# Fitting an antibody Fv to a Pilimelia I36 peptidase inhibitor

A tryptophan on one of the target's strands stood out at this site, its indole within reach of two different heavy-chain loops. The target was a family I36 peptidase inhibitor from Pilimelia, possibly just one domain of it.

Target sequence: MKRNWWRGSWVVILGATALTTPTAASGAGRESVRPCPDGALCIYEHANYQGELVTLSTCGVFNLVTFKLSTGKPWNDQASSYLNRRPAGTWSHLYDYDGSGDASKPENWQHLFSSRSDGDDPVEGWNHIHPNDTVDIVHVC

Starting Fv, heavy chain (HC) and light chain (LC): VH: EVQLQQSGPELVKPGASVKVSCKASGYDFDEGNSYWVKQNHGESLEWIAYILTPYDTTFYNQKFQGKATVTLDKSSSTAFMHLNSLTSEDSAVYYCARSYGHSLFWGQGTLVTVSA VL: QAVVTQESALTTSPGETVTLTCRSSTGDVTNTYQVNWVQEKPDHLFSGLIGVMNKRNPGVPARFSGSLTGDKAVLTITGAQTEDEAIYFCALQAKKTFVFGGGTKLTVL

Here is the predicted structure of the unmutated complex.
């Protein structure tokens, strides 16, 4: 389910963004996973931890429309997998936003799922998010 | 392990109110959502409401607007559902359920019987 | 409001693989809904089986698996057991809504 809701979400959360750099991944090494930095929640463009990623290393509420893929497309509705390397015992909550109402207000969000980090014992993650490409808002902490 | 314990059965007269409780244990109460579900005679299930617990935001099925009110008491890890102005059509088993991570956990149900 | 449809009843035998399906009147399940599967045993005993990530709830036997295929969600029981005789509900969640199917009565003979 893809939505064109990003027009109402212009708030930039500067301290929350680890800017993604484009990586020219060759076809060789198909088993390679883009690294998830220690302490971050990593949201991947493709299933099985492939493609570009957003890294979220601080507490906050992040609207993915404010993040850009290397193509210039917004990140909302692009997430397909995640790895959670946040400090053990911490929670992240992931939401859909369908364009109805004020995007900054939680009463307008649909909770999708939550992830509690166990640190790296083992790393909590989901290799194929369903529904795919629905995550719009992430509350870390 | 996550456990949900609901209050006992209620036998009430038409027009009365009832309050059903759902006590949670074995998980961080503030990190899950609370759901309330009605099981009608003949087994069908209807969603009543849910509470997005981190934000204390409640969503109601429009069918139950004005009939049900759901609340939380975080200090006792207990969710409540209040049903008002009861009629025989409200006779059902009512369940609480709680999401936690990727899983949904259910209470044992509370039978509410409305009889003249 | 979407209508969620399940088979009303299925019969299987111990050791057989059985599939239960869950469809939305809106047609597309895989790209639209979060799906939960719930088992009801006698005396209204509800147990969560498969959560929103197609992950089994803690303690659920490995013979239960969930999958999503285009217009439907599927619960597969690989090697059915006599204790799997129960009613199985799916619930589809989207857009501030949470809708149950009518339930499938599984008989294991």
């Amino acid at each position: 389910m893809k939505r064109n809701w990003w027009r109402g979400s212009w708030v930039v959360i500067l301290g929350a963004t680890a800017l993604t750099t484009p990586t020219a991944a060759s076809g060789a090494g198909r088993e390679s996973v883009r690294p998830c930095p220690d302490g971050a929640l990593c949201i991947y463009e493709h299933a099985n931890y492939q493609g570009e990623l957003v890294t979220l290393s601080t507490c906050g509420v992040f609207n993915l429309v404010t993040f850009k893929l290397s193509t210039g497309k917004p990140w909302n509705d692009q997430a397909s997998s995640y790895l959670n390397r946040r400090p053990a015992g911490t929670w992240s909550h992931l939401y859909d936003y369908d364009g109805s109402g004020d995007a900054s207000k939680p009463e307008n969000w649909q909770h999708l799922f939550s992830s509690r980090s166990d640190g790296d014992d083992p790393v909590e993650g989901w290799n194929h998010i369903h529904p795919n490409d629905t995550v719009d808002i992430v509350h870390v902490c | 392990e996550v456990q949900l314990q609901q209050s006992g059965p209620e036998l009430v007269k038409p027009g009365a109110s009832v309050k059903v409780s759902c006590k949670a244990s074995g998980y961080d109460f503030d990190e899950g959502n609370s759901y309330w579900v009605k099981q009608n005679h003949g087994e069908s299930l209807e969603w009543i409401a849910y509470i997005l617990t981190p934000y204390d935001t409640t969503f109601y099925n429009q069918k139950f607007q004005g009939k049900a009110t759901v609340t939380l008491d975080k200090s006792s890890s207990t969710a409540f559902m209040h049903l008002n102005s009861l009629t025989s059509e409200d006779s059902a088993v009512y369940y609480c359920a709680r999401s936690y991570g990727h899983s949904l956990f259910w209470g044992q149900g509370t039978l509410v019987t409305v009889s003249a | 409001q979407a209508v969620v449809t399940q088979e009303s009843a299925l019969t299987t035998s111990p050791g057989e693989t059985v599939t239960l399906t869950c469809r939305s009147s809106t047609g597309d399940v895989t790209n639209t809904y979060q799906v939960n599967w719930v088992q009801e045993k006698p005396d209204h005993l509800f147990s969560g089986l498969i959560g929103v990530m197609n992950k089994r709830n803690p303690g659920v036997p490995a013979r239960f698996s969930g999958s999503l295929t285009g217009d439907k969600a599927v619960l597969t029981i690989t090697g059915a057991q006599t204790e799997d005789e129960a009613i199985y509900f799916c619930a589809l969640q989207a857009k501030k809504t949470f809708v149950f199917g009518g339930g499938t009565k599984l008989t294991v003979l």

Every structure and binding outcome here was computed, and none was measured. Numbering runs sequentially along each chain, and residues without an HC or LC label belong to the target.

That tryptophan, W91, initially lay against HC E31 and HC Y100. CDR-H2 covered Y95, P106, W109 and H139, while the light chain reached E124, W126 and H130. Each mutant was made from, and compared with, the best design so far, called the baseline.

## 1. LC K55R/K95Q

LC K55R/K95Q was expected to weaken binding greatly. The complex could not be placed reliably, so there were no new contacts to read. In the baseline, LC K55 in CDR-L2 formed a salt bridge with E124, and LC K95 in CDR-L3 grazed D98 and Q110. Arginine kept its charge whereas glutamine removed one near an aspartate, a possible cost that this pair could not isolate.

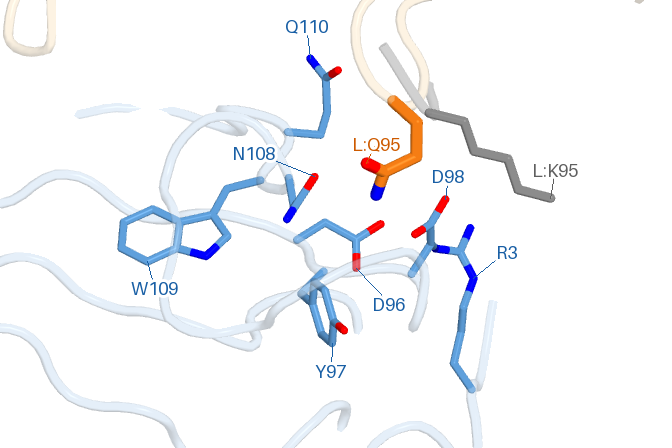
LC K95Q laid onto the earlier design's pose near target D98 and Q110, with the old side chain gray, the new one orange and target residues blue. Dashes in these pictures mark polar contacts in a single prediction; a bond that most other predictions lack is treated as absent in the text.

## 2. HC N33L/Y100V and LC T32L

HC N33L/Y100V with LC T32L: predicted to be a much worse binder. No dependable pose emerged. Leucine could not reproduce the hydrogen bond from HC N33 in CDR-H1 to H111, and valine offered W91 far less surface than HC Y100 in CDR-H3. LC T32 had only brushed P131. The heavy-chain mutations were plausible culprits, though neither was tested alone.

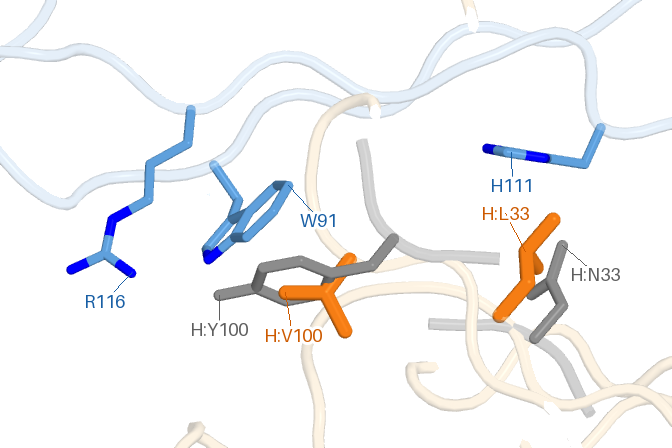
HC Y100V and HC N33L with target W91, H111 and R116.

## 3. HC E31T and LC T30S

For predicted binding, HC E31T with LC T30S was very harmful. Again the docking was uncertain. HC E31 in CDR-H1 had packed against W91 and H93 and hydrogen-bonded to H93, whereas LC T30 merely skirted the H130 loop. I suspected the loss of glutamate's reach and charge more than the missing light-chain methyl.

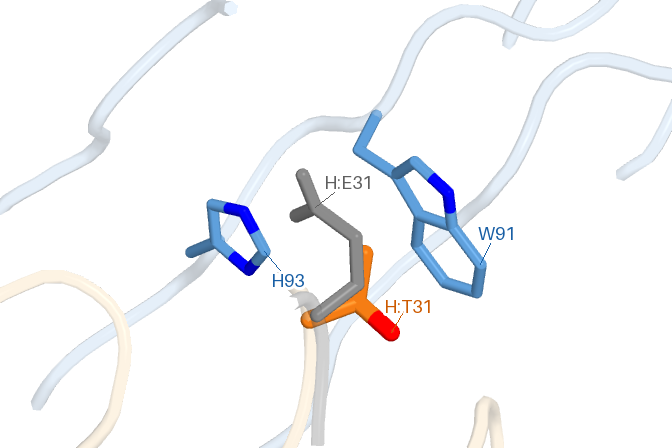
HC E31T with target W91 and H93.

## 4. HC E31D/G101Y and LC Q34L

Following HC E31D/G101Y with LC Q34L, the target was predicted to be bound far less well. With no trustworthy pose, several explanations remained open. Aspartate shortened the side chain that had reached H93, tyrosine added bulk where HC G101 sat near W91 and S114, and leucine removed the amide of LC Q34, which had rested on L112 and P131. The starting design stayed the baseline.

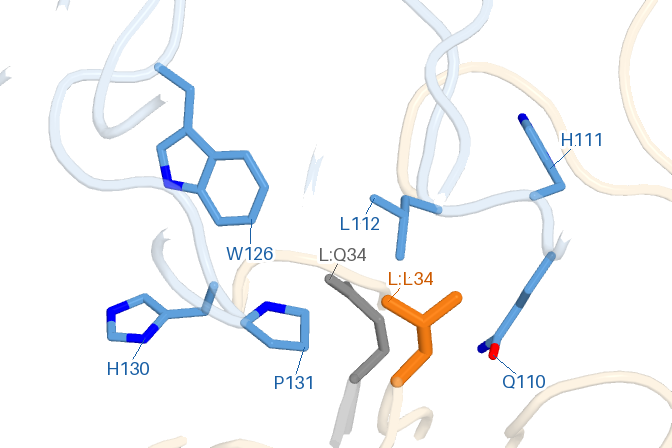
LC Q34L with target L112, P131 and neighboring residues.

## 5. HC G32N

Relative to the baseline, HC G32N was predicted to bind better. The CDR-H1 glycine had made no persistent contact, but asparagine packed against W91. HC D28 also settled onto that indole and HC P54 onto H93, although HC E31 lost its H93 packing. Covering more of the tryptophan was the likely benefit, and this mutation was carried forward.

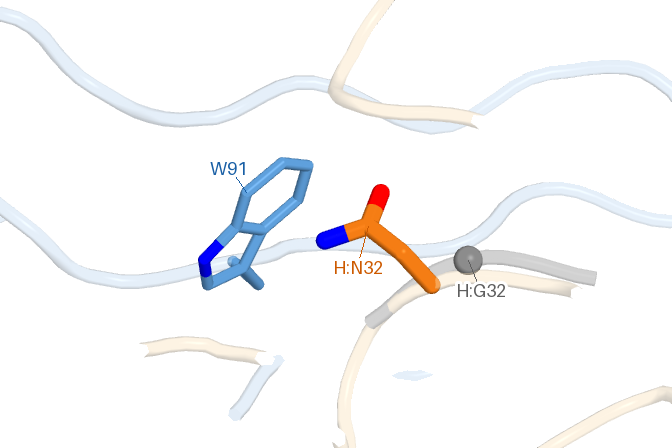
HC G32N with target W91.

## 6. HC N33D and LC N54D/K55R

HC N33D with LC N54D/K55R was expected to improve binding. HC D33 kept the hydrogen bond to H111, and LC D54 gained one to W126 where asparagine had been idle. LC K55 had by now been only loosely near E124 and G125. Arginine formed the E124 salt bridge, hydrogen-bonded to the G125 backbone and lay against W126, as a broad, flat guanidinium can. Elsewhere, LC Q34 bonded to the H111 backbone and LC K95 paired with D98.

The credit could not be divided, but LC K55R was evidently acceptable here, which turned suspicion for mutant 1 toward LC K95Q. All three mutations entered the baseline.

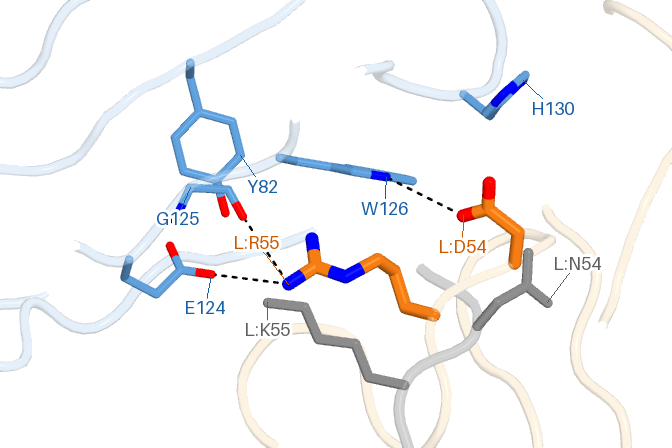
LC K55R and LC N54D with target E124, G125 and W126.

## 7. HC L52M/P54I

HC L52M/P54I: modelled as a better binder. In CDR-H2, methionine kept leucine's packing on Y95 but not on H111, while isoleucine extended proline's H93 contact to H139. HC Y55 gained packing on Y95, and LC Q34 let go of the H111 backbone. The pair seemed to fit this aromatic patch more closely, and both were kept.

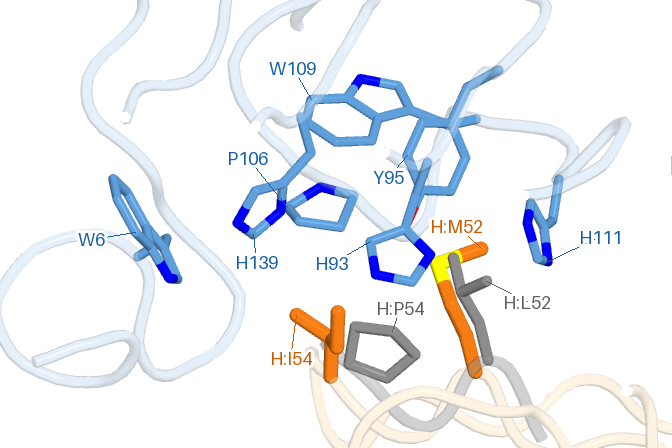
HC L52M and HC P54I with target H93, Y95, H111 and H139, the old binder laid onto the new pose.

## 8. HC Y100L and LC V29I

For predicted binding, HC Y100L with LC V29I was essentially inconsequential. Leucine packed on W91 as tyrosine had, and LC I29 lost only a glancing contact with H130. A sizeable aliphatic side chain could apparently replace the ring in this background. The baseline was unchanged.

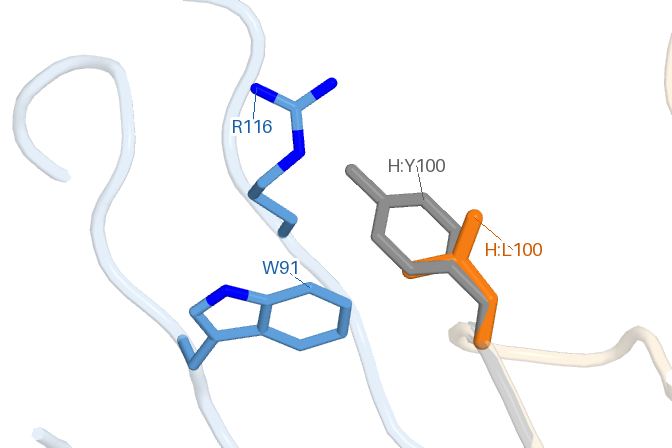
HC Y100L with target W91 and R116.

## 9. HC N32H/G101Y

Following HC N32H/G101Y, the target was predicted to be bound less well. Histidine still packed on W91. HC Y101 lay against W91 and R116 and hydrogen-bonded to R116, but glycine's main-chain bond with S114 disappeared and the pose shifted. HC D28 lost its W91 packing and R116 salt bridge, and HC I54 left H93. New contacts from HC D33 to H111 and LC R55 to Y82 apparently did not compensate.

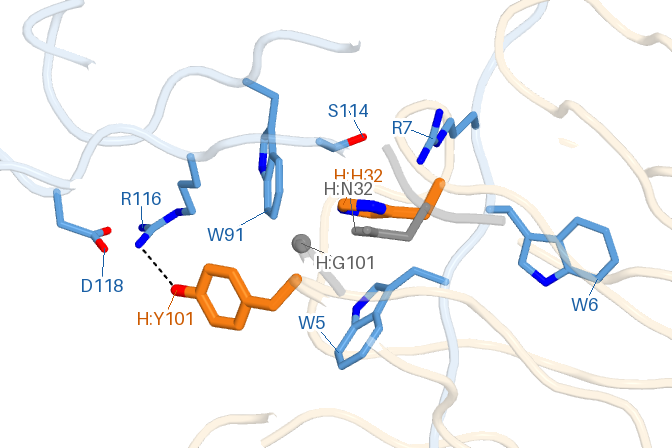
HC G101Y and HC N32H with target W91, S114 and R116.

## 10. HC I54L and LC Q93R

Relative to the baseline, HC I54L with LC Q93R was computed to bind about the same. Leucine covered H93 and H139 like its isomer, suggesting that branching mattered little. In CDR-L3, arginine turned a marginal contact into a hydrogen bond with the H111 backbone. HC M52 gained P106 while LC K96 lost N108, and neither mutation was retained.

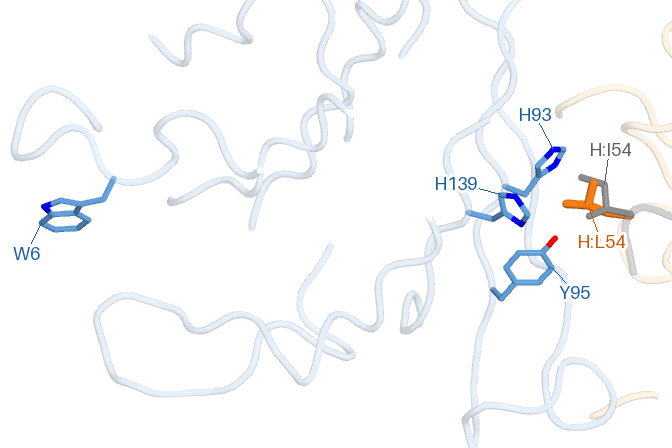
HC I54L with target H93 and H139.

## 11. HC Y50I and LC Y33F

HC Y50I with LC Y33F was expected to leave binding about as it was. HC Y50 had only skimmed Q110 and H111, and isoleucine made no lasting contact. LC F33 grazed P131 without the main-chain hydrogen bond that tyrosine had made to H130, while HC M52 again picked up P106. Neither hydroxyl appeared essential, and the baseline stood.

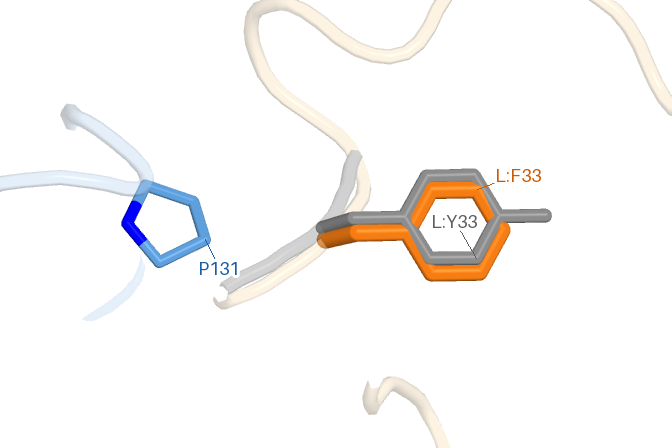
LC Y33F with target P131.

## 12. LC V29I/Q34M

LC V29I/Q34M: predicted to be a neutral change. LC I29 again sat clear of the target. Methionine in CDR-L1 gave up glutamine's hydrogen bond to the L112 backbone, but kept the packing on L112 and P131 and added Q110. Extra packing may have offset the lost bond, and the pair was not carried forward.

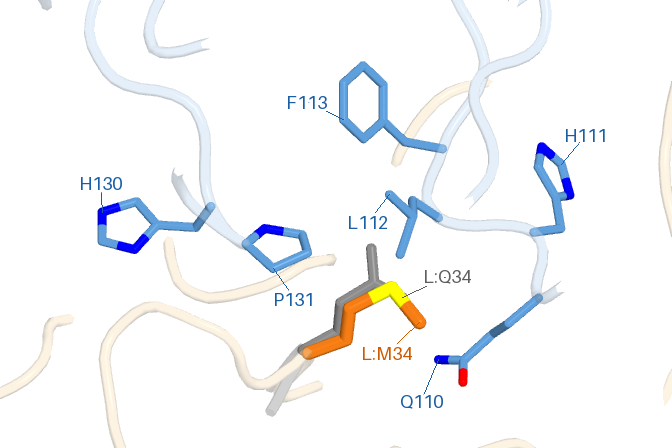
LC Q34M with target Q110, L112 and P131.

## 13. HC T57V and LC V52Y

For predicted binding, HC T57V with LC V52Y was beneficial. Replacing threonine's hydroxyl with a methyl extended HC 57 from E107 to the nonpolar ring of P106, which HC M52 also contacted. In CDR-L2, valine had packed only on W126, whereas tyrosine spanned F113 and W126 and hydrogen-bonded to the S114 backbone.

CDR-H3 changed partners: HC G101 released S114, HC H102 left Y82 and F113, and HC Y100 gained a hydrogen bond to R116. LC Q34 also bonded to the H130 backbone. Both mutations looked chemically well matched, and they entered the baseline together.

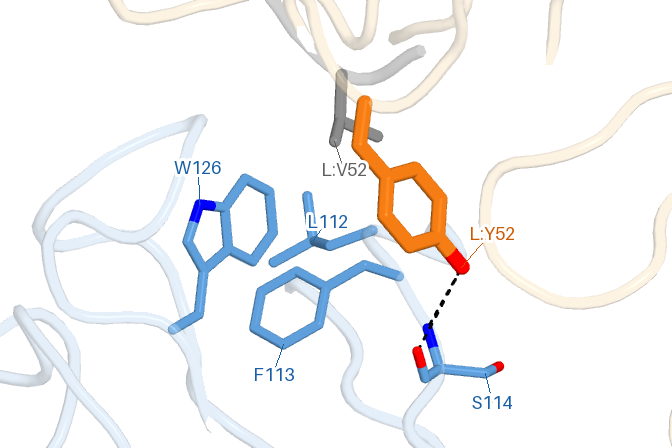
LC V52Y with target F113, S114 and W126.

## 14. HC Y100N

Following HC Y100N, the target was predicted to be bound less well. Asparagine made a main-chain bond with S114 but lost both the W91 packing and the R116 hydrogen bond. HC V57 came off P106, and LC Y52 and LC R55 lost their bonds to the target backbone. Given that leucine had been tolerated earlier, this position seemed to need nonpolar bulk against the indole.

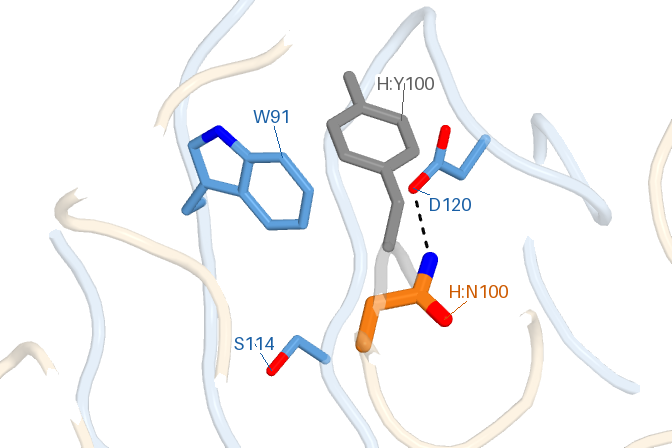
HC Y100N with target W91 and S114, the old binder laid onto the new pose.

## 15. HC G101Y

Relative to the baseline, HC G101Y was predicted to bind worse. Glycine had hardly reached W91, while tyrosine packed on R116 and hydrogen-bonded to D118, and LC Q34 gained L112 packing. However, the hydrogen bonds from HC Y100 to R116, LC Q34 to H130 and LC Y52 to S114 were lost. Now tested alone, the ring appeared to disturb more than it added.

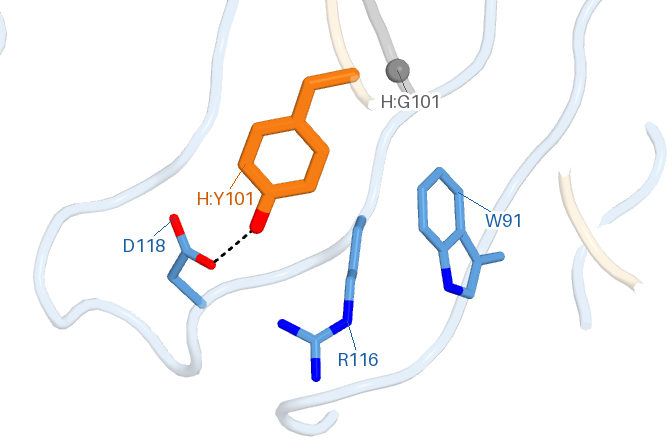
HC G101Y with target W91, R116 and D118.

## 16. HC Y50F/G101V

HC Y50F/G101V was expected to weaken binding. HC F50 lost a faint contact with Q110, and HC V101 only brushed W91 and S114. The hydrogen bonds from HC Y100 to R116 and LC Y33 to H130 vanished, as did HC V57's packing on P106. Since HC 50 had tolerated isoleucine, valine was the likelier cause, perhaps by restricting a loop that needed glycine's flexibility.

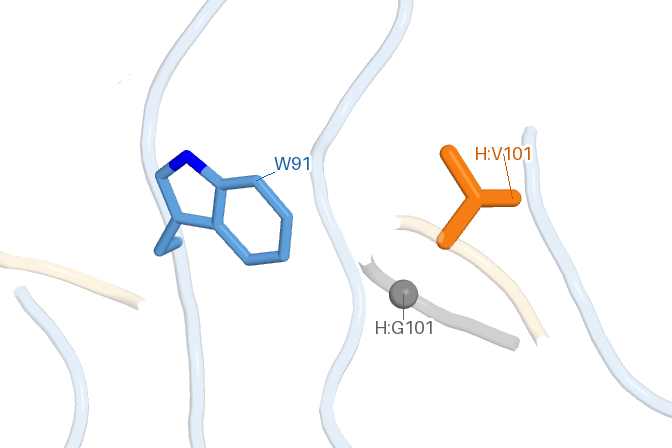
HC G101V with target W91.

## The resulting design and its interface

Mutant 13 was the best overall, carrying HC G32N/N33D/L52M/P54I/T57V and LC V52Y/N54D/K55R. It was predicted to bind far better than the starting Fv, with a confidently modelled interface.

Final sequence: VH: EVQLQQSGPELVKPGASVKVSCKASGYDFDENDSYWVKQNHGESLEWIAYIMTIYDVTFYNQKFQGKATVTLDKSSSTAFMHLNSLTSEDSAVYYCARSYGHSLFWGQGTLVTVSA VL: QAVVTQESALTTSPGETVTLTCRSSTGDVTNTYQVNWVQEKPDHLFSGLIGYMDRRNPGVPARFSGSLTGDKAVLTITGAQTEDEAIYFCALQAKKTFVFGGGTKLTVL

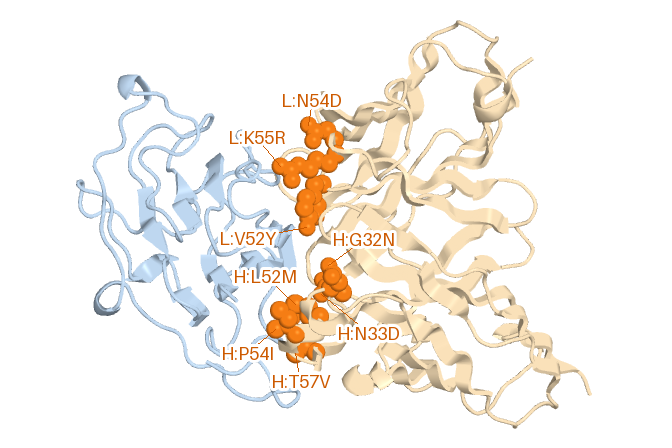
The whole final complex, with the target pale blue, the binder pale orange and side chains that differ from the start as orange spheres.

The predictions favored surrounding W91 with HC D28, E31 and N32 and a large nonpolar residue at HC 100, where tyrosine also reached R116. They favored polar partners for the nearby histidines: HC E31 for H93 and HC D33 for H111. Against Y95, P106, W109 and H139, they favored a largely hydrophobic CDR-H2, with methionine at HC 52, isoleucine or leucine at HC 54, tyrosine at HC 55 and valine at HC 57.

On the light chain, the favored arrangement put LC Y52 across F113 and W126 and LC R55 against E124, G125 and W126, with LC K95 and K96 holding the backbone around E107 and Q110. Several of these choices were tested only in combination.

The predictions argued against replacing glycine at HC 101 with tyrosine or valine, and against a small polar residue at HC 100. Less conclusively, they argued against shortening HC E31, making HC 33 nonpolar or neutralizing LC K95.